Engineer: The target is a DUF1659 domain-containing protein from Eubacteriales, with this sequence: MAIVKMDERRSASCRFVTGMNPEGSETYMTRTIANFKVESLLDDVYEVAGMMASLYPYSIKNINMNERCELVEG

The starting design is an 85-residue minibinder: SKKLKKLKKILSGMSAEELEKLLAEFTEALKESARQGKEPSEETMEIYVLILKVLGTALEKMPGEPKADSPEVRRIIKAAKLLPQ

A model of the two together, with the target as the first chain:
Amino acid sequence: MAIVKMDERRSASCRFVTGMNPEGSETYMTRTIANFKVESLLDDVYEVAGMMASLYPYSIKNINMNERCELVEG
Amino acid sequence: SKKLKKLKKILSGMSAEELEKLLAEFTEALKESARQGKEPSEETMEIYVLILKVLGTALEKMPGEPKADSPEVRRIIKAAKLLPQ
Repeated sequence: MAIVKMDERRSASCRFVTGMNPEGSETYMTRTIANFKVESLLDDVYEVAGMMASLYPYSIKNINMNERCELVEG
Repeated sequence: SKKLKKLKKILSGMSAEELEKLLAEFTEALKESARQGKEPSEETMEIYVLILKVLGTALEKMPGEPKADSPEVRRIIKAAKLLPQ
């Protein structure tokens, strides 16, 4: 195997409802709310991310998980 | 940062009971701030995470205590394990 992952990172971001435009559609913003160990379970990520997101003054639209890594020759 | 390292030393000297009280008070203050429409700062969220991590470690180390039976305690320990320092 010639290519491996390096510097693997996992985070959760939350899409918050920030208001409504004049046309009646919701407006949003996104914030990274927590970083996690890469081997975390999705159920646990969701629960903890929700806990963190509840400290913001906005309604939650979505909780997203973001994963990134560097690909390097092993 | 130096500020977070100093805070971690202070928190590590506190009992689990003291840390639970601190977390509850800090959480309540953050929720009140949110009701006023204020977004938590990055530093504030780092402090919150640090309190969770130190408390979770202290709760895991308590010998013979059944506090880990509480859903709230399990949530705190889980959060402490998932969140990197």

How does it sit on the target?

Analyst: The structures and binding effects here are all computed, and only experiments could confirm them. Binder L30, K31, A34, P40, M45, Y48 and V49 cover a largely hydrophobic patch formed by target M52, L55, Y56 and P57, while binder E39 makes a salt bridge with target R31. On the binder's fourth helix, R75 and K78 face the acidic target residues D44 and E47. Binder K81 and L82 make backbone hydrogen bonds with target K37, and binder L83 rests against target F36 and V48.

Engineer: With that as the incumbent, what does L52Y do in the binder's third helix?

Analyst: Predicted affinity falls. Binder L52 only grazes target M51, and the tyrosine variant cannot be placed reliably on the target. The larger, more polar ring may fit poorly here, but there are no new contacts to confirm that.

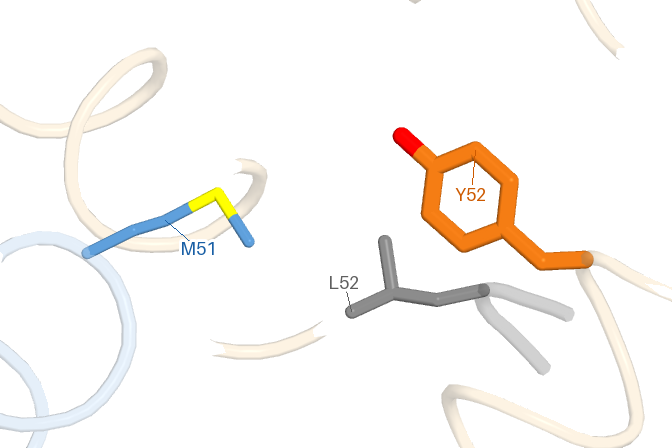
L52Y laid onto the earlier pose near target M51, with the old side chain gray, the new one orange and the target's residues blue. Here and below, any dashes link polar atoms that lie close in one sampled model; a bond that most other predictions lack is treated as absent in the text.

Engineer: What about A34I, in the second helix?

Analyst: Predicted affinity is about the same, so the incumbent stays. Alanine touches target P57, whereas isoleucine lies against target L55 and Y56. Nearby, binder E39 moves its hydrogen bond from target Y58 to Y56 and stops packing against either ring, while binder K78 reaches target V48. The gains and losses may cancel.

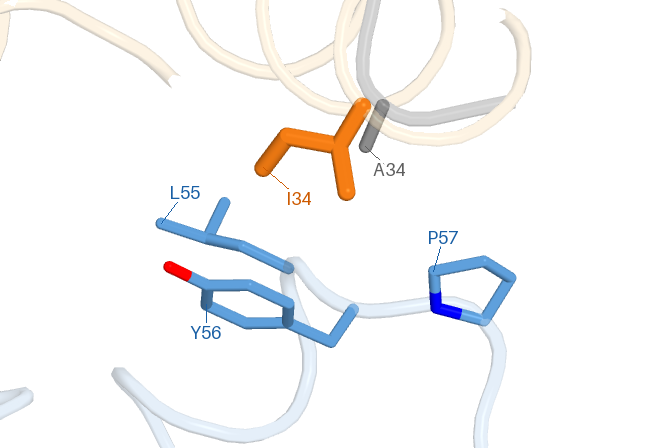
A34I with target L55, Y56 and P57, the old binder laid onto the new pose.

Engineer: And A34D at the same position?

Analyst: It comes out far behind in the prediction, with no dependable bound arrangement. Since isoleucine is tolerated, size alone is an unlikely cause. More plausibly, a carboxylate beside target P57 has to shed water with no positive partner to compensate.

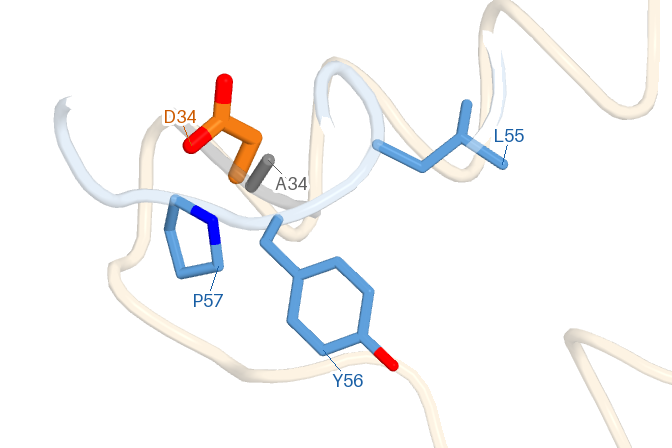
A34D beside target L55, Y56 and P57.

Engineer: How does L83F fare, in the binder's tail?

Analyst: It is predicted to destabilize the complex severely. Leucine fits against target F36 and V48, but the phenylalanine variant has no convincing placement. Both side chains are hydrophobic, so the ring's bulk and flat shape are the likely difficulty.

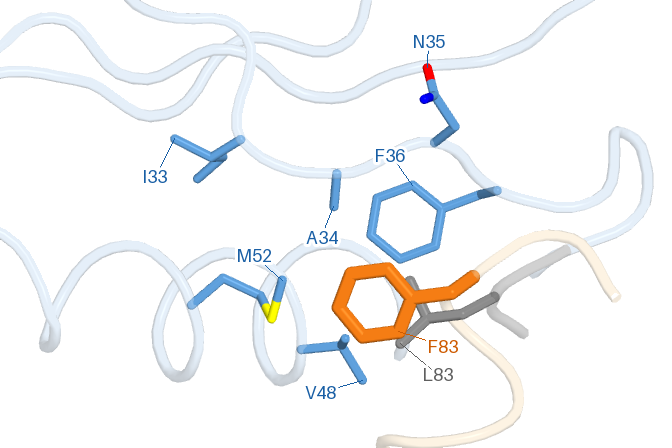
L83F laid onto the earlier pose, among target I33, A34, N35, F36, V48 and M52.

Engineer: What happens with P40Y, in the loop after the second helix?

Analyst: Predicted affinity falls steeply. Proline sits against target Y56, and with tyrosine the binding geometry becomes uncertain. Proline also restricts the backbone, so the substitution may cost the loop its shape as well as a compact contact.

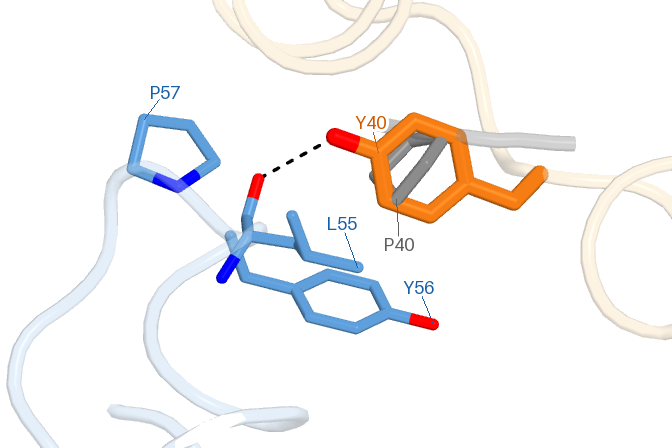
P40Y near target L55, Y56 and P57.

Engineer: And M45Y, in the third helix?

Analyst: This variant has much lower predicted affinity. Methionine lies across target M52 and L55, and no trustworthy complex emerges with tyrosine. A flexible chain may follow that nonpolar surface in a way a rigid ring cannot.

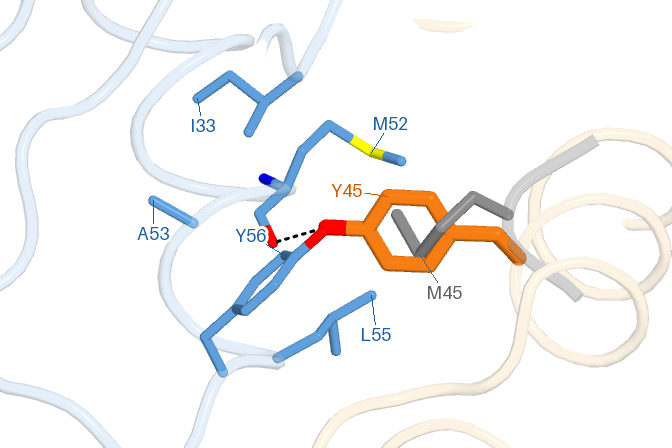
M45Y with target I33, M52, A53, L55 and Y56.

Engineer: What does K78H do on the fourth helix?

Analyst: It comes out behind in the prediction. Lysine forms salt bridges with target D44 and E47. Histidine still touches D44 and hydrogen-bonds to it, but the salt bridges disappear. Being shorter and mostly uncharged at neutral pH, it is probably a poorer match for this acidic patch.

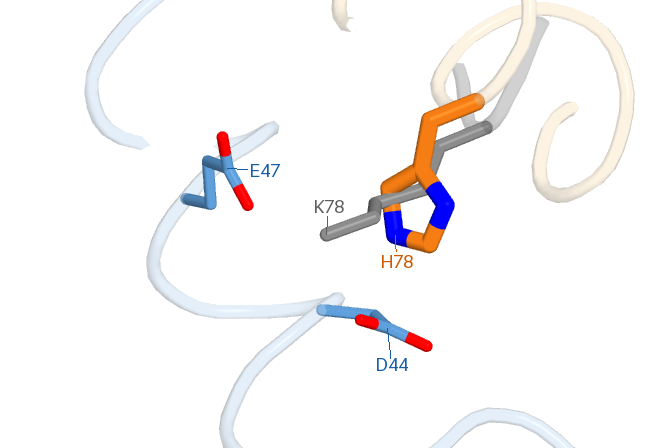
K78H facing target D44 and E47.

Engineer: How about K38Y, back in the loop after the second helix?

Analyst: The prediction is essentially level, and the substitution is not kept. Lysine and tyrosine each merely brush target P57, which suggests the position is too peripheral for this change of chemistry to matter.

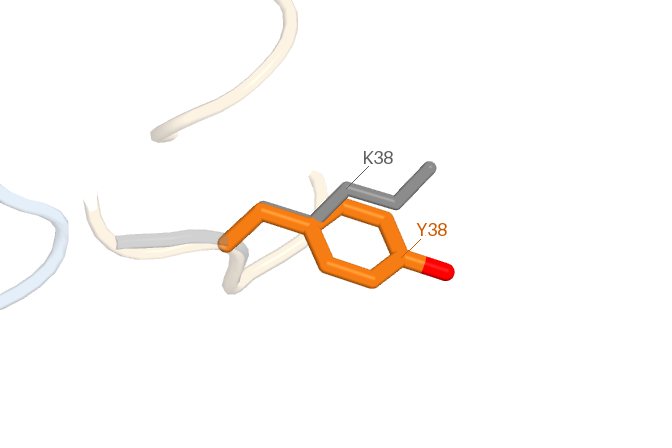
K38Y, with no target residue near enough to be drawn.

Engineer: What about A34E in the binder?

Analyst: Predicted affinity is far lower. Where alanine gives a contact with target P57, glutamate leaves the binder without a credible docking position. It echoes aspartate despite its extra reach, strengthening the inference that negative charge is unwelcome here.

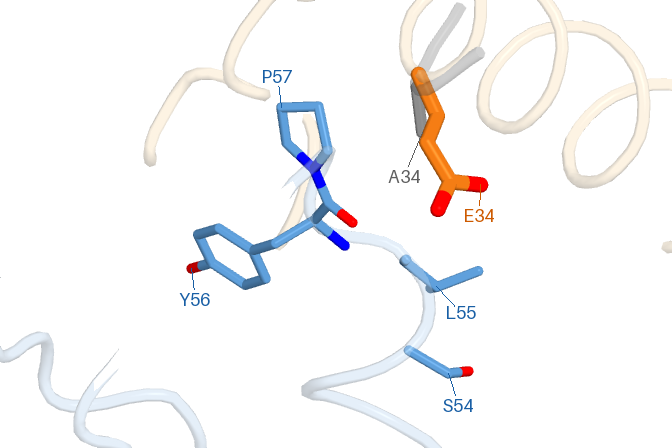
A34E alongside target S54, L55, Y56 and P57.

Engineer: And P40K?

Analyst: The variant lands well behind in the prediction, a large loss. Proline's contact with target Y56 gives way to an unresolved interface. A flexible, charged residue and an aromatic one both fare badly here, which points to something specific to proline, perhaps its compact ring or backbone constraint.

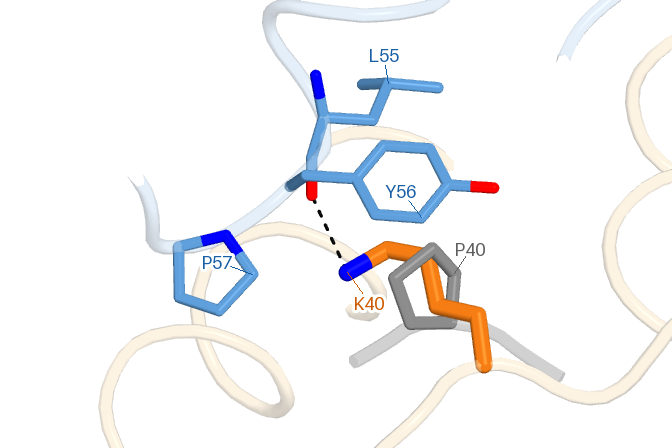
P40K near target L55, Y56 and P57.

Engineer: What does R75L do on the fourth helix?

Analyst: Predicted affinity rises, and this variant becomes the incumbent. Arginine forms a salt bridge with target E47 and leans on target M51. Leucine gives up the bridge but packs against both residues. Binder E39 also gains contact with target P57, and binder K78 with target V48. An exposed salt bridge competes with water, so nonpolar packing may be worth more here, especially as K78 still pairs with E47.

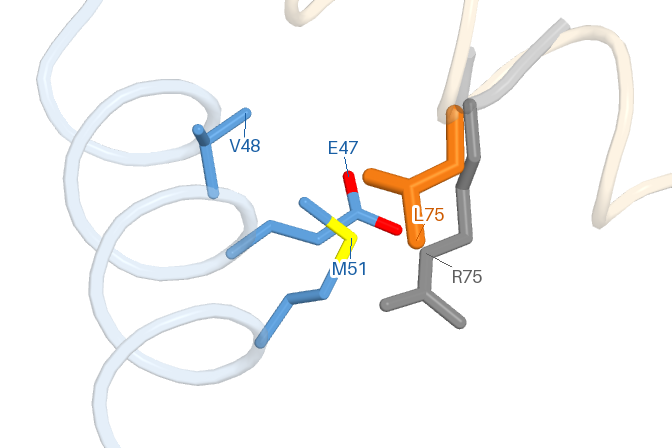
R75L with target E47, V48 and M51.

Engineer: On that background, what about K78N?

Analyst: It is predicted to destabilize the complex. Lysine packs against target D44 and V48 and pairs with the charges of D44 and E47, whereas asparagine hardly reaches D44. A contact gained between binder K31 and target L55 does not make up the difference. As with histidine, lost length and charge are the likely causes.

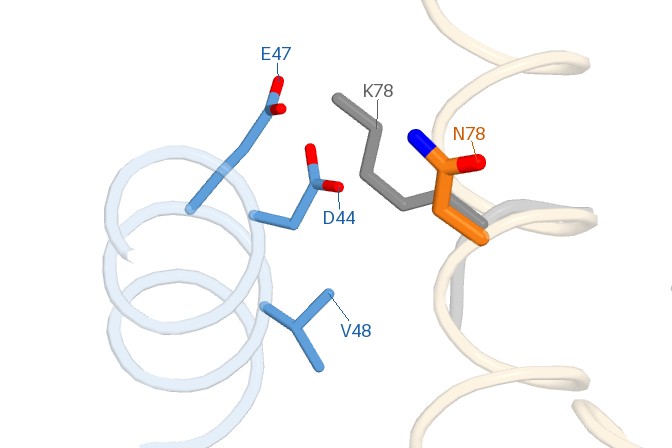
K78N facing target D44, E47 and V48.

Engineer: How does L83I fare?

Analyst: It comes out ahead in the prediction, making R75L+L83I the incumbent. Just before this substitution, leucine contacts target F36 and M52; isoleucine instead meets target A34 and F36. Binder M45 shifts from target L55 to Y56, and binder L75 picks up target V48. Isoleucine has leucine's size but branches closer to the backbone. Taken with phenylalanine, this suggests a site sensitive to shape and short of room.

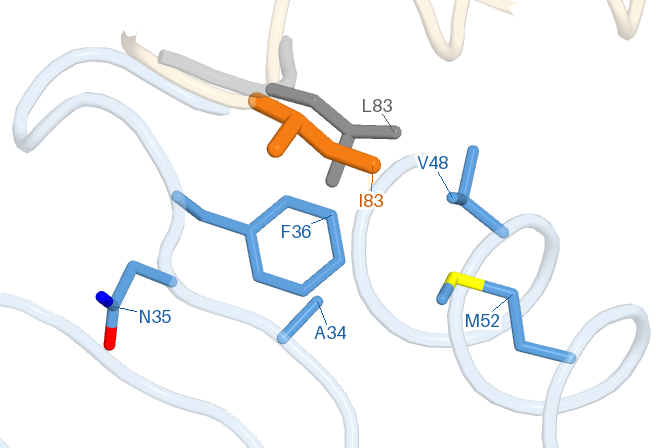
L83I among target A34, N35, F36, V48 and M52.

Engineer: And K78R?

Analyst: Predicted affinity is higher, so the incumbent is now R75L+K78R+L83I. Arginine preserves lysine's salt bridges to target D44 and E47 and its packing against D44 and V48. Elsewhere, binder Y48 and L52 replace binder M45 against target M52. Binder L82 moves from target S40 to V48, which binder L75 leaves. Arginine's long reach and broad charged group may suit the acids better, though the repacking could also contribute.

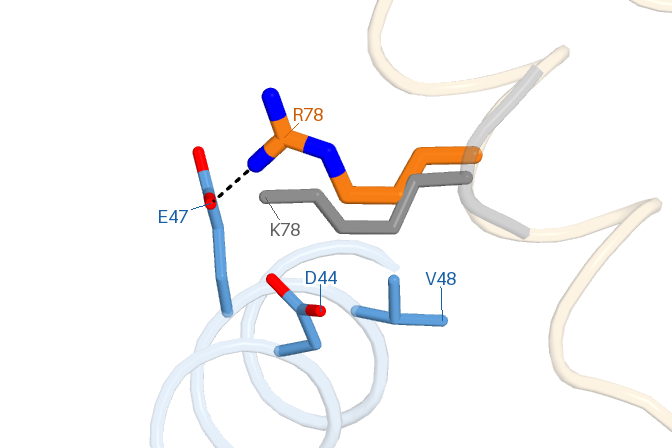
K78R facing target D44, E47 and V48.

Engineer: What happens with M45L?

Analyst: Predicted affinity falls sharply. Both side chains touch target Y56, so the local contact does not explain it. Binder L52, L82 and P84 lose their contacts with target M52, V48 and K37, respectively, while binder V49 gains target M52 and L82 gains target S40. Together with the tyrosine variant, this suggests that methionine's unbranched, flexible chain helps the wider interface settle.

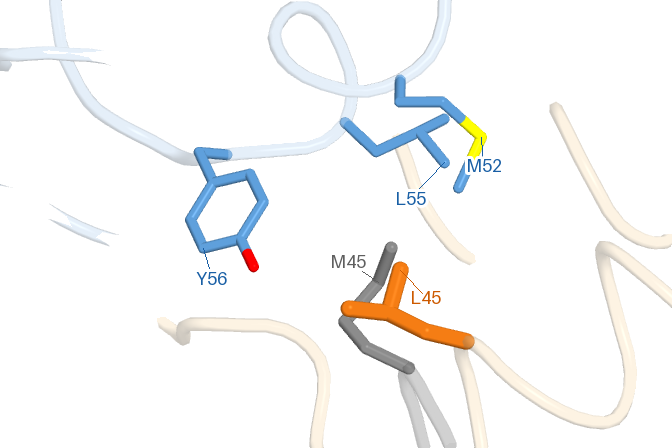
M45L with target M52, L55 and Y56.

Engineer: What about L30M, in the second helix?

Analyst: This one comes out behind in the prediction. Leucine and methionine both rest on target L55, and nothing else changes in the contacts, so they leave the loss unexplained. Methionine's extra flexibility may simply cost more to immobilize here.

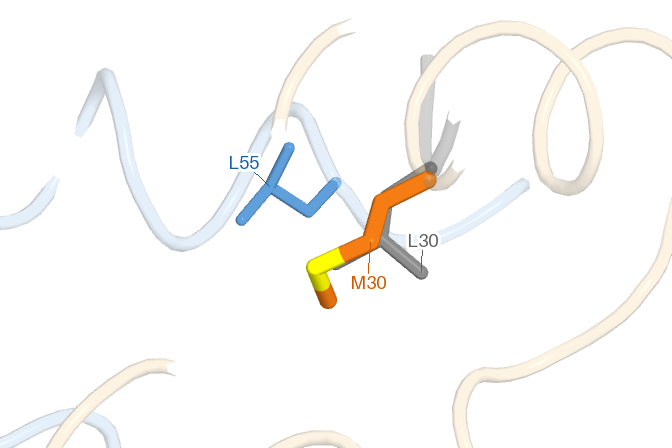
L30M beside target L55.

Engineer: And V49Y, in the third helix?

Analyst: It is predicted to destabilize the complex greatly. Valine only skims target I33 and M52. Tyrosine extends to target A34 and N35 and hydrogen-bonds to the N35 backbone, while binder P84 loses its contact with target K37. The ring may intrude where the binder's tail sits, at a cost that outweighs its new contacts.

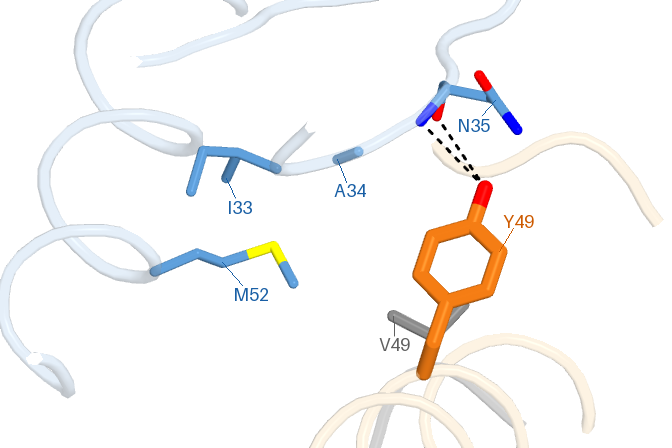
V49Y with target I33, A34, N35 and M52.

Engineer: Which design is best overall?

Analyst: It is R75L+K78R+L83I, with a confidently modelled interface and a predicted affinity far higher than the starting design's. Its sequence is: SKKLKKLKKILSGMSAEELEKLLAEFTEALKESARQGKEPSEETMEIYVLILKVLGTALEKMPGEPKADSPEVRLIIRAAKLIPQ

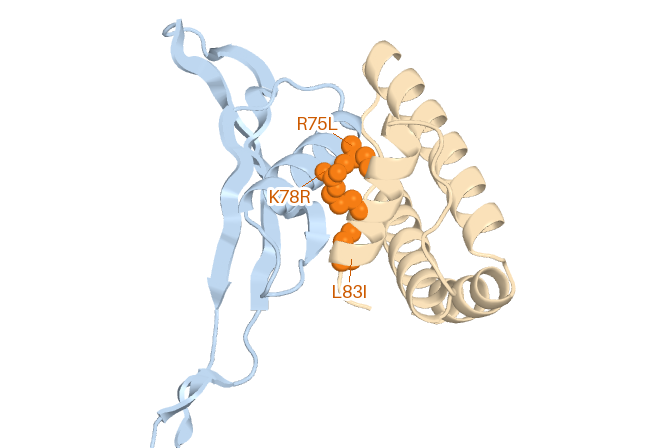
The whole final complex, with the target pale blue, the binder pale orange and the side chains of R75L+K78R+L83I as orange spheres.

Engineer: So what does this target want from a binder?

Analyst: The predictions favor closely fitted hydrophobic side chains with a few well-placed charges. Target D44 and E47 call for a long, positive residue at binder position 78, with arginine ahead of lysine, and histidine and asparagine behind. At binder position 75, leucine against target E47 and M51 is preferred to arginine. In the tail, isoleucine at 83 suits the surface around target A34, while binder K81 and L82 keep their backbone hydrogen bonds with target K37, and L82 and P84 cover target F36.

Across target M52, L55, Y56 and P57, the predictions favor keeping binder L30, P40 and M45, with an uncharged residue such as alanine or isoleucine at binder position 34. Binder Y48 also packs there, and binder E39 pairs with target R31, although no variant tests either. The changes to avoid in the binder are acids at 34, tyrosine or lysine at 40, and bulky aromatic rings at 45, 49, 52 or 83. Even exchanging leucine and methionine at 30 or 45 lowers predicted affinity, so this surface appears to select for side-chain shape as well as hydrophobicity.